Side-chain changes in a minibinder against a Bacilli phosphoesterase

The target is a phosphoesterase from Bacilli, possibly a single domain of it, with this sequence: MQIVVMSDTHGDSHVIDQVRGFYPHVETMIHCGDSELPFSHAALDGMKKVRGNCDLDKAFPEEIIVQVGDAALFVTHGHLFNVKSSMLALLYRAKEVDAHIVCFGHSHLLGAEMIDDVLFINPGSLLKPRGGNEKSFAVIDIQASYYQVDFFTENNDRLSTHTFVRA

The site lies mostly on the strands and loops near the target's C-terminus. The starting binder has 79 residues: MRIEVPGSVIDTPEKLMAFLLRQGFSERTARTLLEVVEESARKGEDLDFYAKSDGRNKRATVYFDENGRIKRLILEDLN

The predicted pose of the binder on its target:
């Protein structure tokens, strides 16, 4: 089962529509916050979405849990968990809610890491990437025995692919 | 620890399985790697694989030649 994850688009609705257009058959699409768009904006329609620190619309929830097959995804922006300094608070929260995967943003730094049997994914930013990275989003393929995480540019060019064995 | 293995030593599924079991991977994890190697070979993409072996986090990187055969495998411990 495939999941599209994006974050930190900072007012650019066109890039959201563009990325969604590459994956017309994907049922689960996630925005990890700082869209800086109204909750009901057409570009965000049907997406699982959370409030980032730059989002003014309080209709966005601060965190959500999304079930995809047998995997529980915990989605939050990360600004409430101090993710620029440490993953520890976010890890504790993920354990409290029995998450298999955590999708977050805020730092604009793409990456995927398995910590204590929880897969942490930051898709990076589709507008203002940091750390010398390209503008990016992620695709997660959830299989019975592994996760595959791919990072793509805003033009759907593959940047990297990583496979993580499920516990 | 870092181990580099030329593809010629692991050029059948049976040899790759035996190697992985010797490195302390469970049978389930070794079977998963064999499955993902076959898929990556078909796609023509190098493989970056993360799993535990004997309680330690490991990274396996598999490089393919132009015919989809394993050119080399690098296995390393992560901290």
């Amino acid at each position: 089962m495939q999941i599209v994850v994006m974050s930190d688009t900072h007012g650019d609705s066109h890039v959201i529509d563009q990325v969604r257009g590459f994956y017309p058959h994907v049922e689960t699409m996630i925005h990890c916050g700082d869209s800086e768009l109204p909750f009901s904006h057409a570009a965000l329609d049907g997406m699982k979405k959370v409030r980032g620190n730059c989002d003014l619309d309080k209709a966005f929830p601060e965190e959500i849990i999304v079930q995809v097959g047998d995997a529980a995804l915990f989605v939050t922006h990360g600004h409430l968990f101090n993710v620029k300094s440490s993953m520890l608070a976010l890890l504790y929260r993920a354990k409290e809610v029995d998450a298999h995967i955590v999708c977050f943003g805020h730092s604009h730094l793409l990456g995927a890491e398995m910590i204590d049997d929880v897969l942490f994914i930051n898709p990076g930013s589709l507008l203002k990437p940091r750390g010398g990275n390209e503008k990016s989003f992620a695709v997660i393929d959830i299989q019975a025995s592994y996760y595959q995480v791919d990072f793509f540019t805003e033009n759907n060019d593959r940047l990297s692919t990583h496979t993580f064995v499920r516990a | 620890m870092r181990i580099e293995v030329p593809g010629s030593v692991i050029d059948t599924p049976e040899k790759l399985m035996a190697f992985l079991l010797r490195q302390g991977f469970s049978e389930r994890t070794a079977r998963t790697l064999l499955e993902v190697v076959e898929e990556s070979a078909r796609k023509g993409e190098d493989l970056d694989f993360y799993a535990k072996s004997d309680g330690r986090n490991k990274r396996a990187t598999v490089y393919f030649d132009e015919n989809g055969r394993i050119k080399r495998l690098i296995l390393e411990d992560l901290n």

The binder's second strand pairs with the backbone of target Thr163 and Val165, while its second helix lies against target Ser145 and Tyr146. All structures and binding effects here are computed estimates, untested by experiment.

Q: Binder Tyr50, in the pairing strand, makes backbone hydrogen bonds to target Thr163 and Val165 and rests against Phe164. Does changing Tyr50 to Ile cost us any binding?

A: No, predicted binding holds, and the start remains the running best. Isoleucine keeps the same contacts, so an aromatic ring seems unnecessary here.

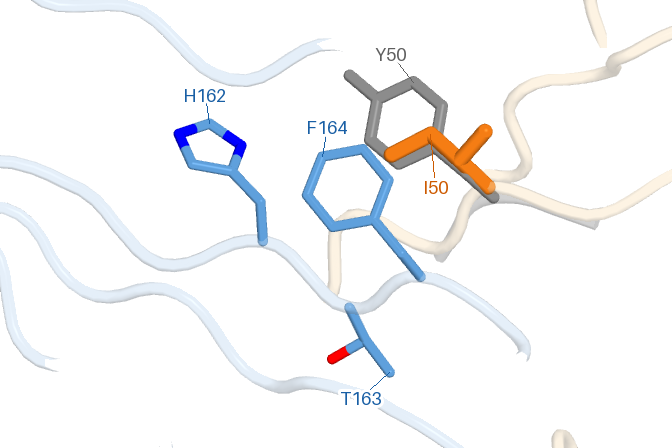
Tyr50 to Ile, with the old side chain gray, the new one orange, and target His162, Thr163 and Phe164 blue. Throughout, dashed lines are the polar contacts of just the one model drawn; only those that persist from model to model count as bonds in the text.

Q: Binder Thr29, in the helix, grazes target Val165, while strand residue Asp48 hydrogen-bonds to target His162 and the Thr163 backbone. What is the expected outcome of Thr29 to Glu with Asp48 to Glu?

A: Probably diminished binding, and neither change is kept. The model finds no reliable placement for the binder. A charge beside valine or an overlong side chain at His162 could be responsible.

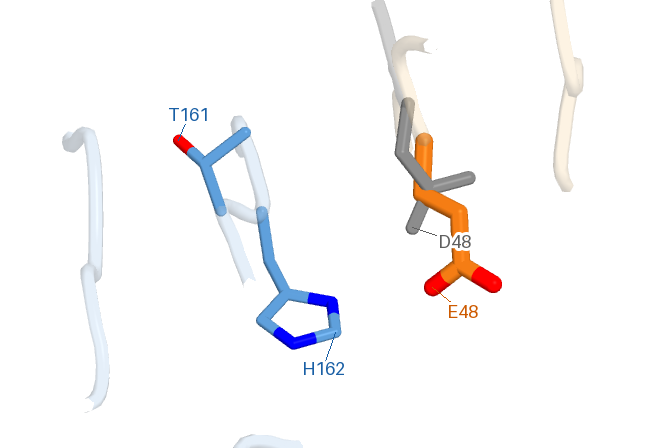
Asp48 to Glu, beside target Thr161 and His162.

Q: Binder Phe49, in the strand, lies against target Thr163 and Val165. Would you estimate that Phe49 to Leu strengthens, weakens or preserves binding?

A: Strengthens, by this estimate, and Leu49 enters the running best. Leucine keeps only the Thr163 contact. Binder Thr32 now reaches target Val165, while binder Arg28 loses its hydrogen bond to the target's Arg166 backbone. Perhaps the smaller hydrophobic side chain lets the helix settle more comfortably.

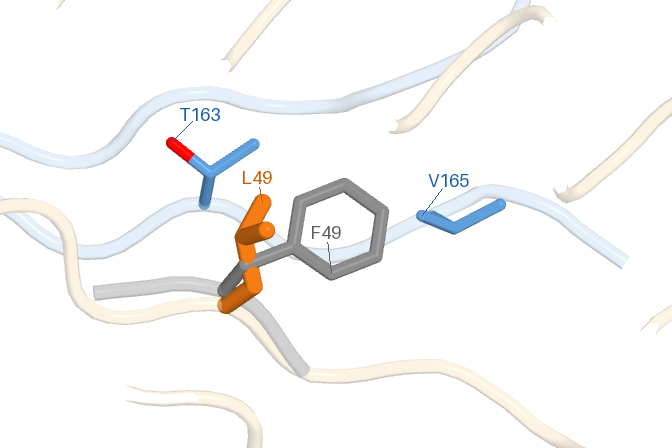
Phe49 to Leu, beside target Thr163 and Val165.

Q: Binder Glu35, in the helix, only brushes target Tyr146, and binder Tyr50 sits against target Phe164. Would you expect Glu35 to Arg with Tyr50 to Phe to loosen the binder's hold?

A: No, the modelled hold is about the same, and the running best stands. Arg35 adds a hydrogen bond to target Ser145 without evident benefit. Phe50 keeps tyrosine's contacts, suggesting that the hydroxyl contributes little.

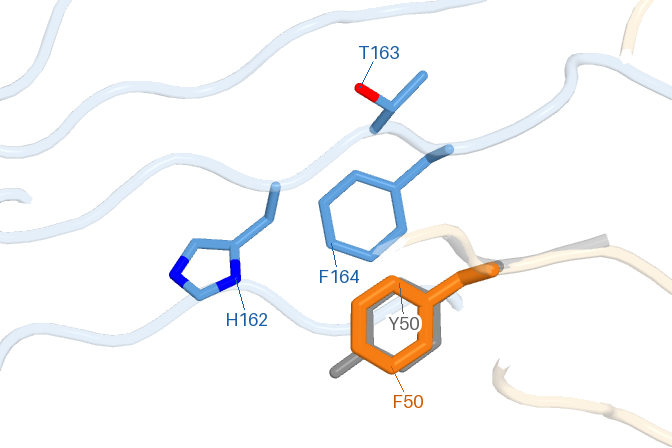
Tyr50 to Phe, beside target His162, Thr163 and Phe164.

Q: Binder Thr32, in the helix, hydrogen-bonds to target Ser145 and nestles among Ser145, Tyr146 and Val165. Binder Glu45, in a loop, forms a salt bridge with target Arg158. Does Thr32 to Leu with Glu45 to Trp gain affinity?

A: No, predicted affinity falls sharply, and both are dropped. Leu32 retains only nonpolar contact with Ser145. Trp45 lies against target Arg158 and Thr161, and binder Asp48 leans on target His162. The added contact probably cannot replace the lost charge pair and helix contacts, though we cannot divide the blame.

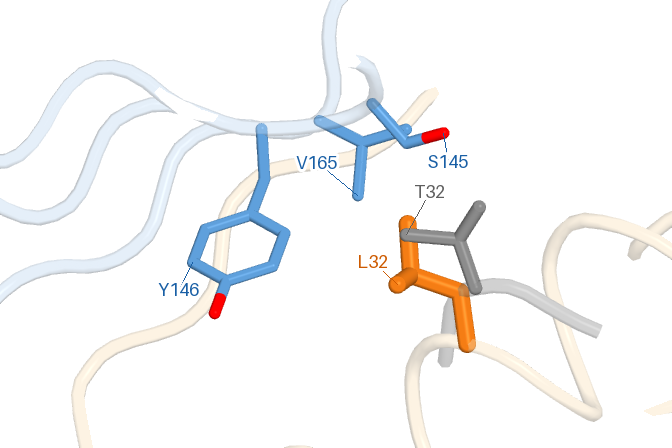
Thr32 to Leu, beside target Ser145, Tyr146 and Val165.

Q: In the binder's strand, Asp48 bonds to target His162 and Thr163, and Leu49 touches Thr163. Does Asp48 to Ser with Leu49 to Asn cost us anything?

A: Yes, a great deal of predicted binding is lost, so the running best stays. The binder can no longer be placed with confidence. Serine may fall short of His162, and polar asparagine probably suits leucine's hydrophobic spot poorly.

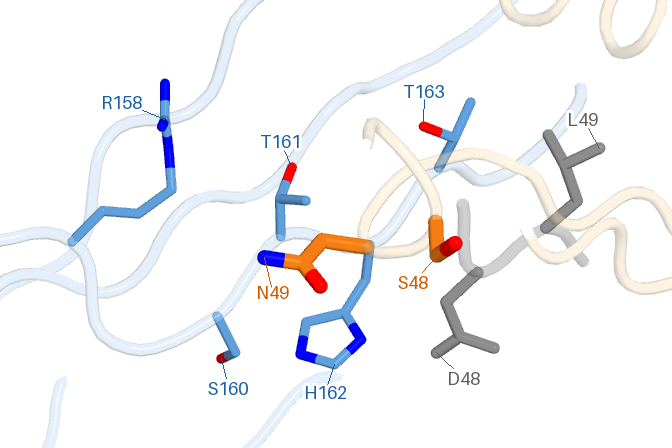
Asp48 to Ser and Leu49 to Asn, laid onto the earlier design's pose near target Thr161, His162 and Thr163.

Q: Binder Lys52, farther along the strand, forms a salt bridge with target Asp117. What outcome do you expect from Lys52 to Ile?

A: Probably greatly diminished binding, so lysine stays. Isoleucine touches Asp117 but cannot balance its charge. Binder Leu33 gains contact with target Val165, binder Asn57 bonds to the target's Met114 backbone, and binder Thr32 loses its bond to target Ser145. As this is a single change, it argues well that the salt bridge matters.

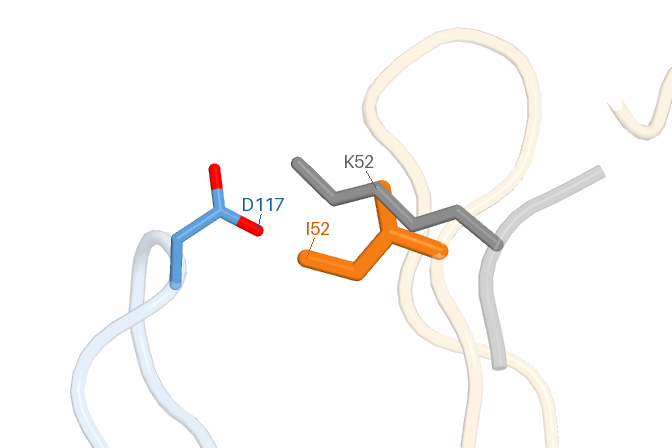
Lys52 to Ile, beside target Asp117.

Q: Binder Thr32 meets target Ser145, Tyr146 and Val165, while binder Asp54, in a loop, has no lasting target contact. Does Thr32 to Ile with Asp54 to Asn strengthen, weaken or preserve binding?

A: Preserves it, by this estimate, and neither is carried forward. Ile32 touches Ser145 and Val165 but gives up Tyr146 and the Ser145 hydrogen bond, while binder Arg28 regains the target's Arg166 backbone. Threonine's hydroxyl looks dispensable, and isoleucine may serve because it also branches close to the backbone.

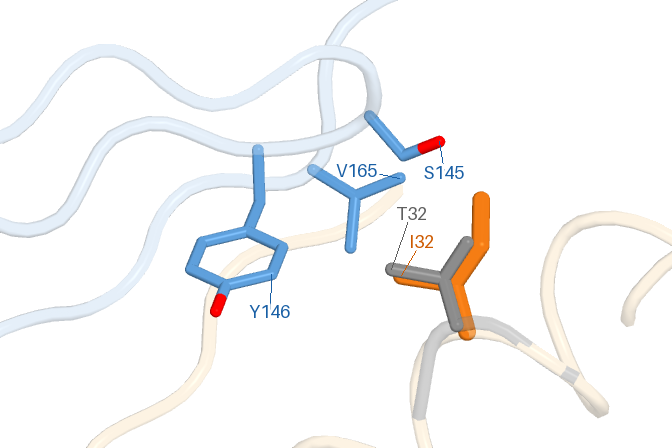
Thr32 to Ile, beside target Ser145, Tyr146 and Val165.

Q: Neither binder Val9, in a loop, nor Ser53, in the strand, consistently touches the target. Would Val9 to Glu with Ser53 to Ala loosen the hold?

A: No, the predicted hold tightens, and both join the running best. Neither new residue engages the target, and binder Thr32 loses its hydrogen bond to target Ser145. The contacts do not explain this gain.

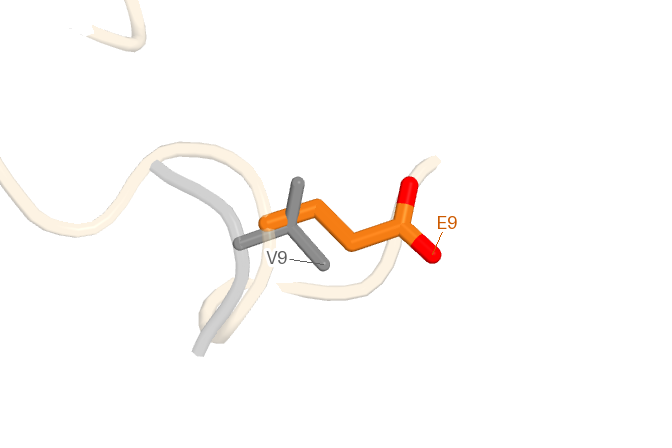
Val9 to Glu, with no target residue near enough to draw.

Q: Binder Thr61, in the third strand, makes no persistent target contact. Is Thr61 to Leu a gain-of-affinity change?

A: No, computed affinity is essentially unchanged, and threonine stays. Leucine does not engage the target either, which probably explains the indifference.

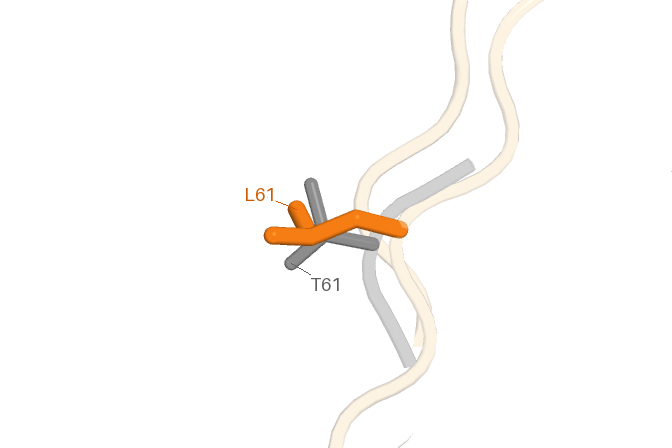
Thr61 to Leu, with no target residue near enough to draw.

Q: Binder Thr29 skims target Val165, and binder Glu45 pairs with target Arg158. Does Thr29 to Leu with Glu45 to Met cost us binding?

A: Yes, predicted binding drops, and both are set aside. Binder Leu29 and Leu49 now press against Val165, and Met45 against target Arg158 and Thr161. However, binder Thr32 loses target Tyr146 and Val165, and binder Arg28 loses a bond it had to the target's Ala167 backbone. The missing salt bridge is again a suspect, as is leucine crowding the helix.

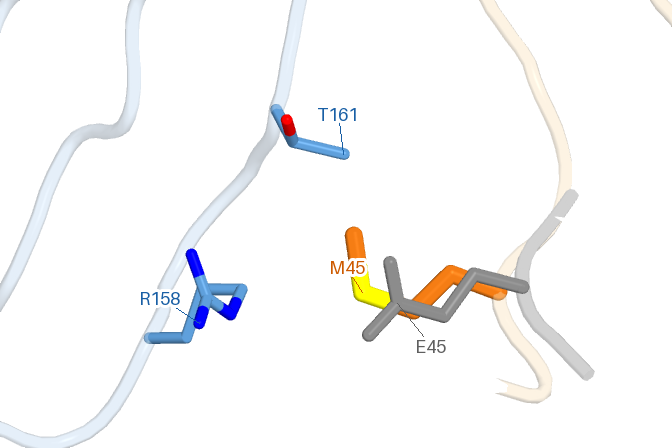
Glu45 to Met, beside target Arg158 and Thr161.

Q: In the binder's helix, Leu33 lightly touches target Val165, and Val36 sits against target Tyr146 and Thr163. What is the expected outcome of Leu33 to Lys with Val36 to Ala?

A: Probably much weaker binding, and the running best stands. No trustworthy complex emerges. Lysine may bring charge into a hydrophobic area, and alanine may leave a gap.

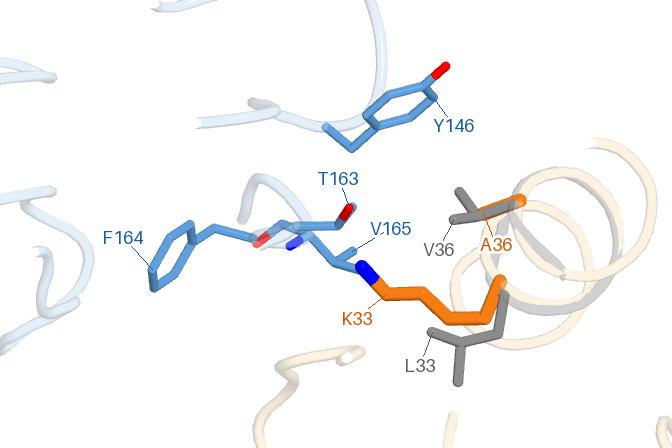
Leu33 to Lys and Val36 to Ala, laid onto the earlier design's pose near target Tyr146, Thr163, Phe164 and Val165.

Q: Binder Val36 contacts target Tyr146 and Thr163, and binder Tyr50 pairs with the target's strand beside Phe164. What is your best estimate for Val36 to Tyr with Tyr50 to Ile?

A: Binding weakens greatly, by this estimate, and both are discarded. The binder's placement becomes uncertain. Since Ile50 alone is tolerated in the starting design, the likelier cause is Tyr36, whose ring may not fit valine's space.

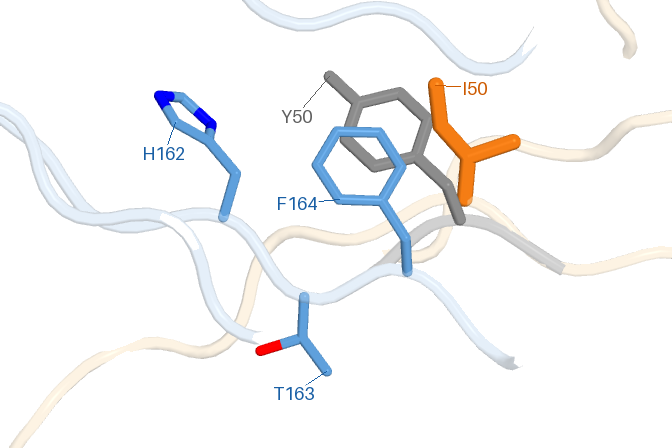
Tyr50 to Ile, laid onto the earlier design's pose near target His162, Thr163 and Phe164.

Q: Binder Thr29 and Leu33, a helical turn apart, both just graze target Val165. Would you expect Thr29 to Val with Leu33 to Ile to loosen the hold?

A: No, the modelled hold tightens, and both enter the running best. Val29 now rests against Val165, as does binder Leu49, while Ile33 still only brushes it. Replacing threonine's hydroxyl with a methyl plausibly suits this hydrophobic neighbour without adding bulk, though neither change is tested alone.

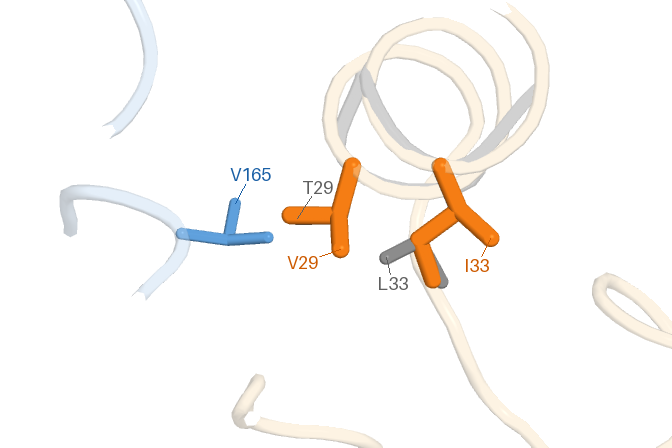
Thr29 to Val and Leu33 to Ile, beside target Val165.

Q: Binder Arg28, in the helix, hydrogen-bonds to the backbone of target Arg166 and Ala167, and binder Val29 meets target Val165. Does Arg28 to Tyr with Val29 to Leu gain affinity?

A: No, predicted affinity drops steeply, and neither is kept. Tyr28 trades those hydrogen bonds for contact with target Ser145, Leu29 only skims Val165 and Arg166, and binder Thr32 loses target Tyr146. Both the loss of arginine's donors and leucine's extra size could contribute.

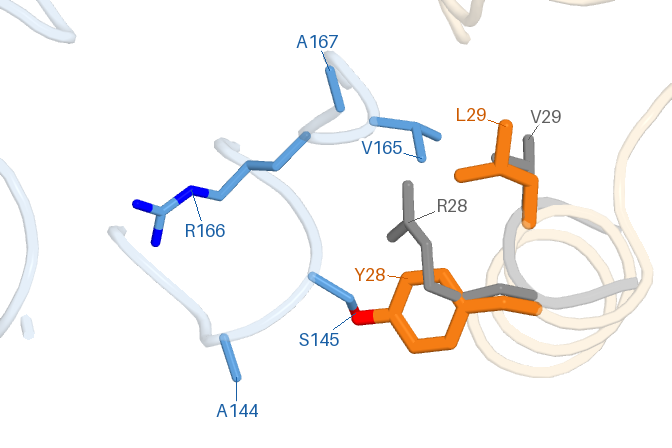
Arg28 to Tyr and Val29 to Leu, beside target Ser145, Val165, Arg166 and Ala167.

The best design overall carries Glu9, Val29, Ile33, Leu49 and Ala53. Its interface is modelled with confidence, and it is predicted to bind far better than the start. Its sequence is: MRIEVPGSEIDTPEKLMAFLLRQGFSERVARTILEVVEESARKGEDLDLYAKADGRNKRATVYFDENGRIKRLILEDLN

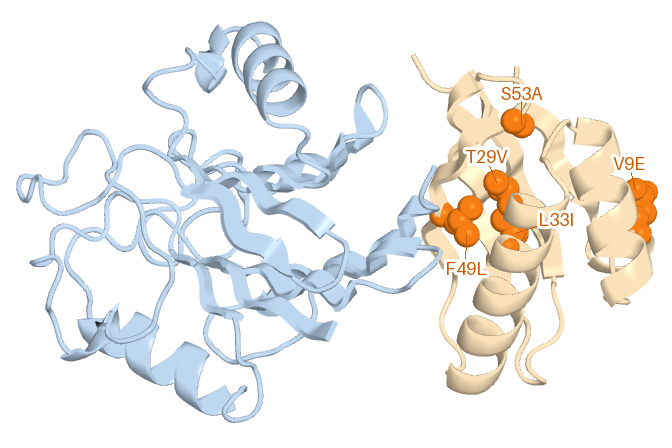
The final complex, with the target pale blue, the binder pale orange, and side chains that differ from the start as orange spheres.

Against this target, the predictions favor a binder strand paired with target Thr163 and Val165. Along it, they favor Asp48 beside target His162 and leucine over phenylalanine at position 49, while position 50 accepts tyrosine, phenylalanine or isoleucine against target Phe164. On the binder's helix, they favor compact, branched side chains at positions 29, 32 and 36, covering target Val165, Tyr146 and Thr163.

Around that core, they favor binder Lys52 opposite target Asp117, binder Glu45 opposite target Arg158, and binder Arg28 reaching the target's terminal backbone, though only Lys52 is tested alone. They discourage trading these charges for hydrophobic contact, putting charged or strongly polar groups at binder positions 29, 33 or 49, and enlarging position 29 or 36 beyond valine.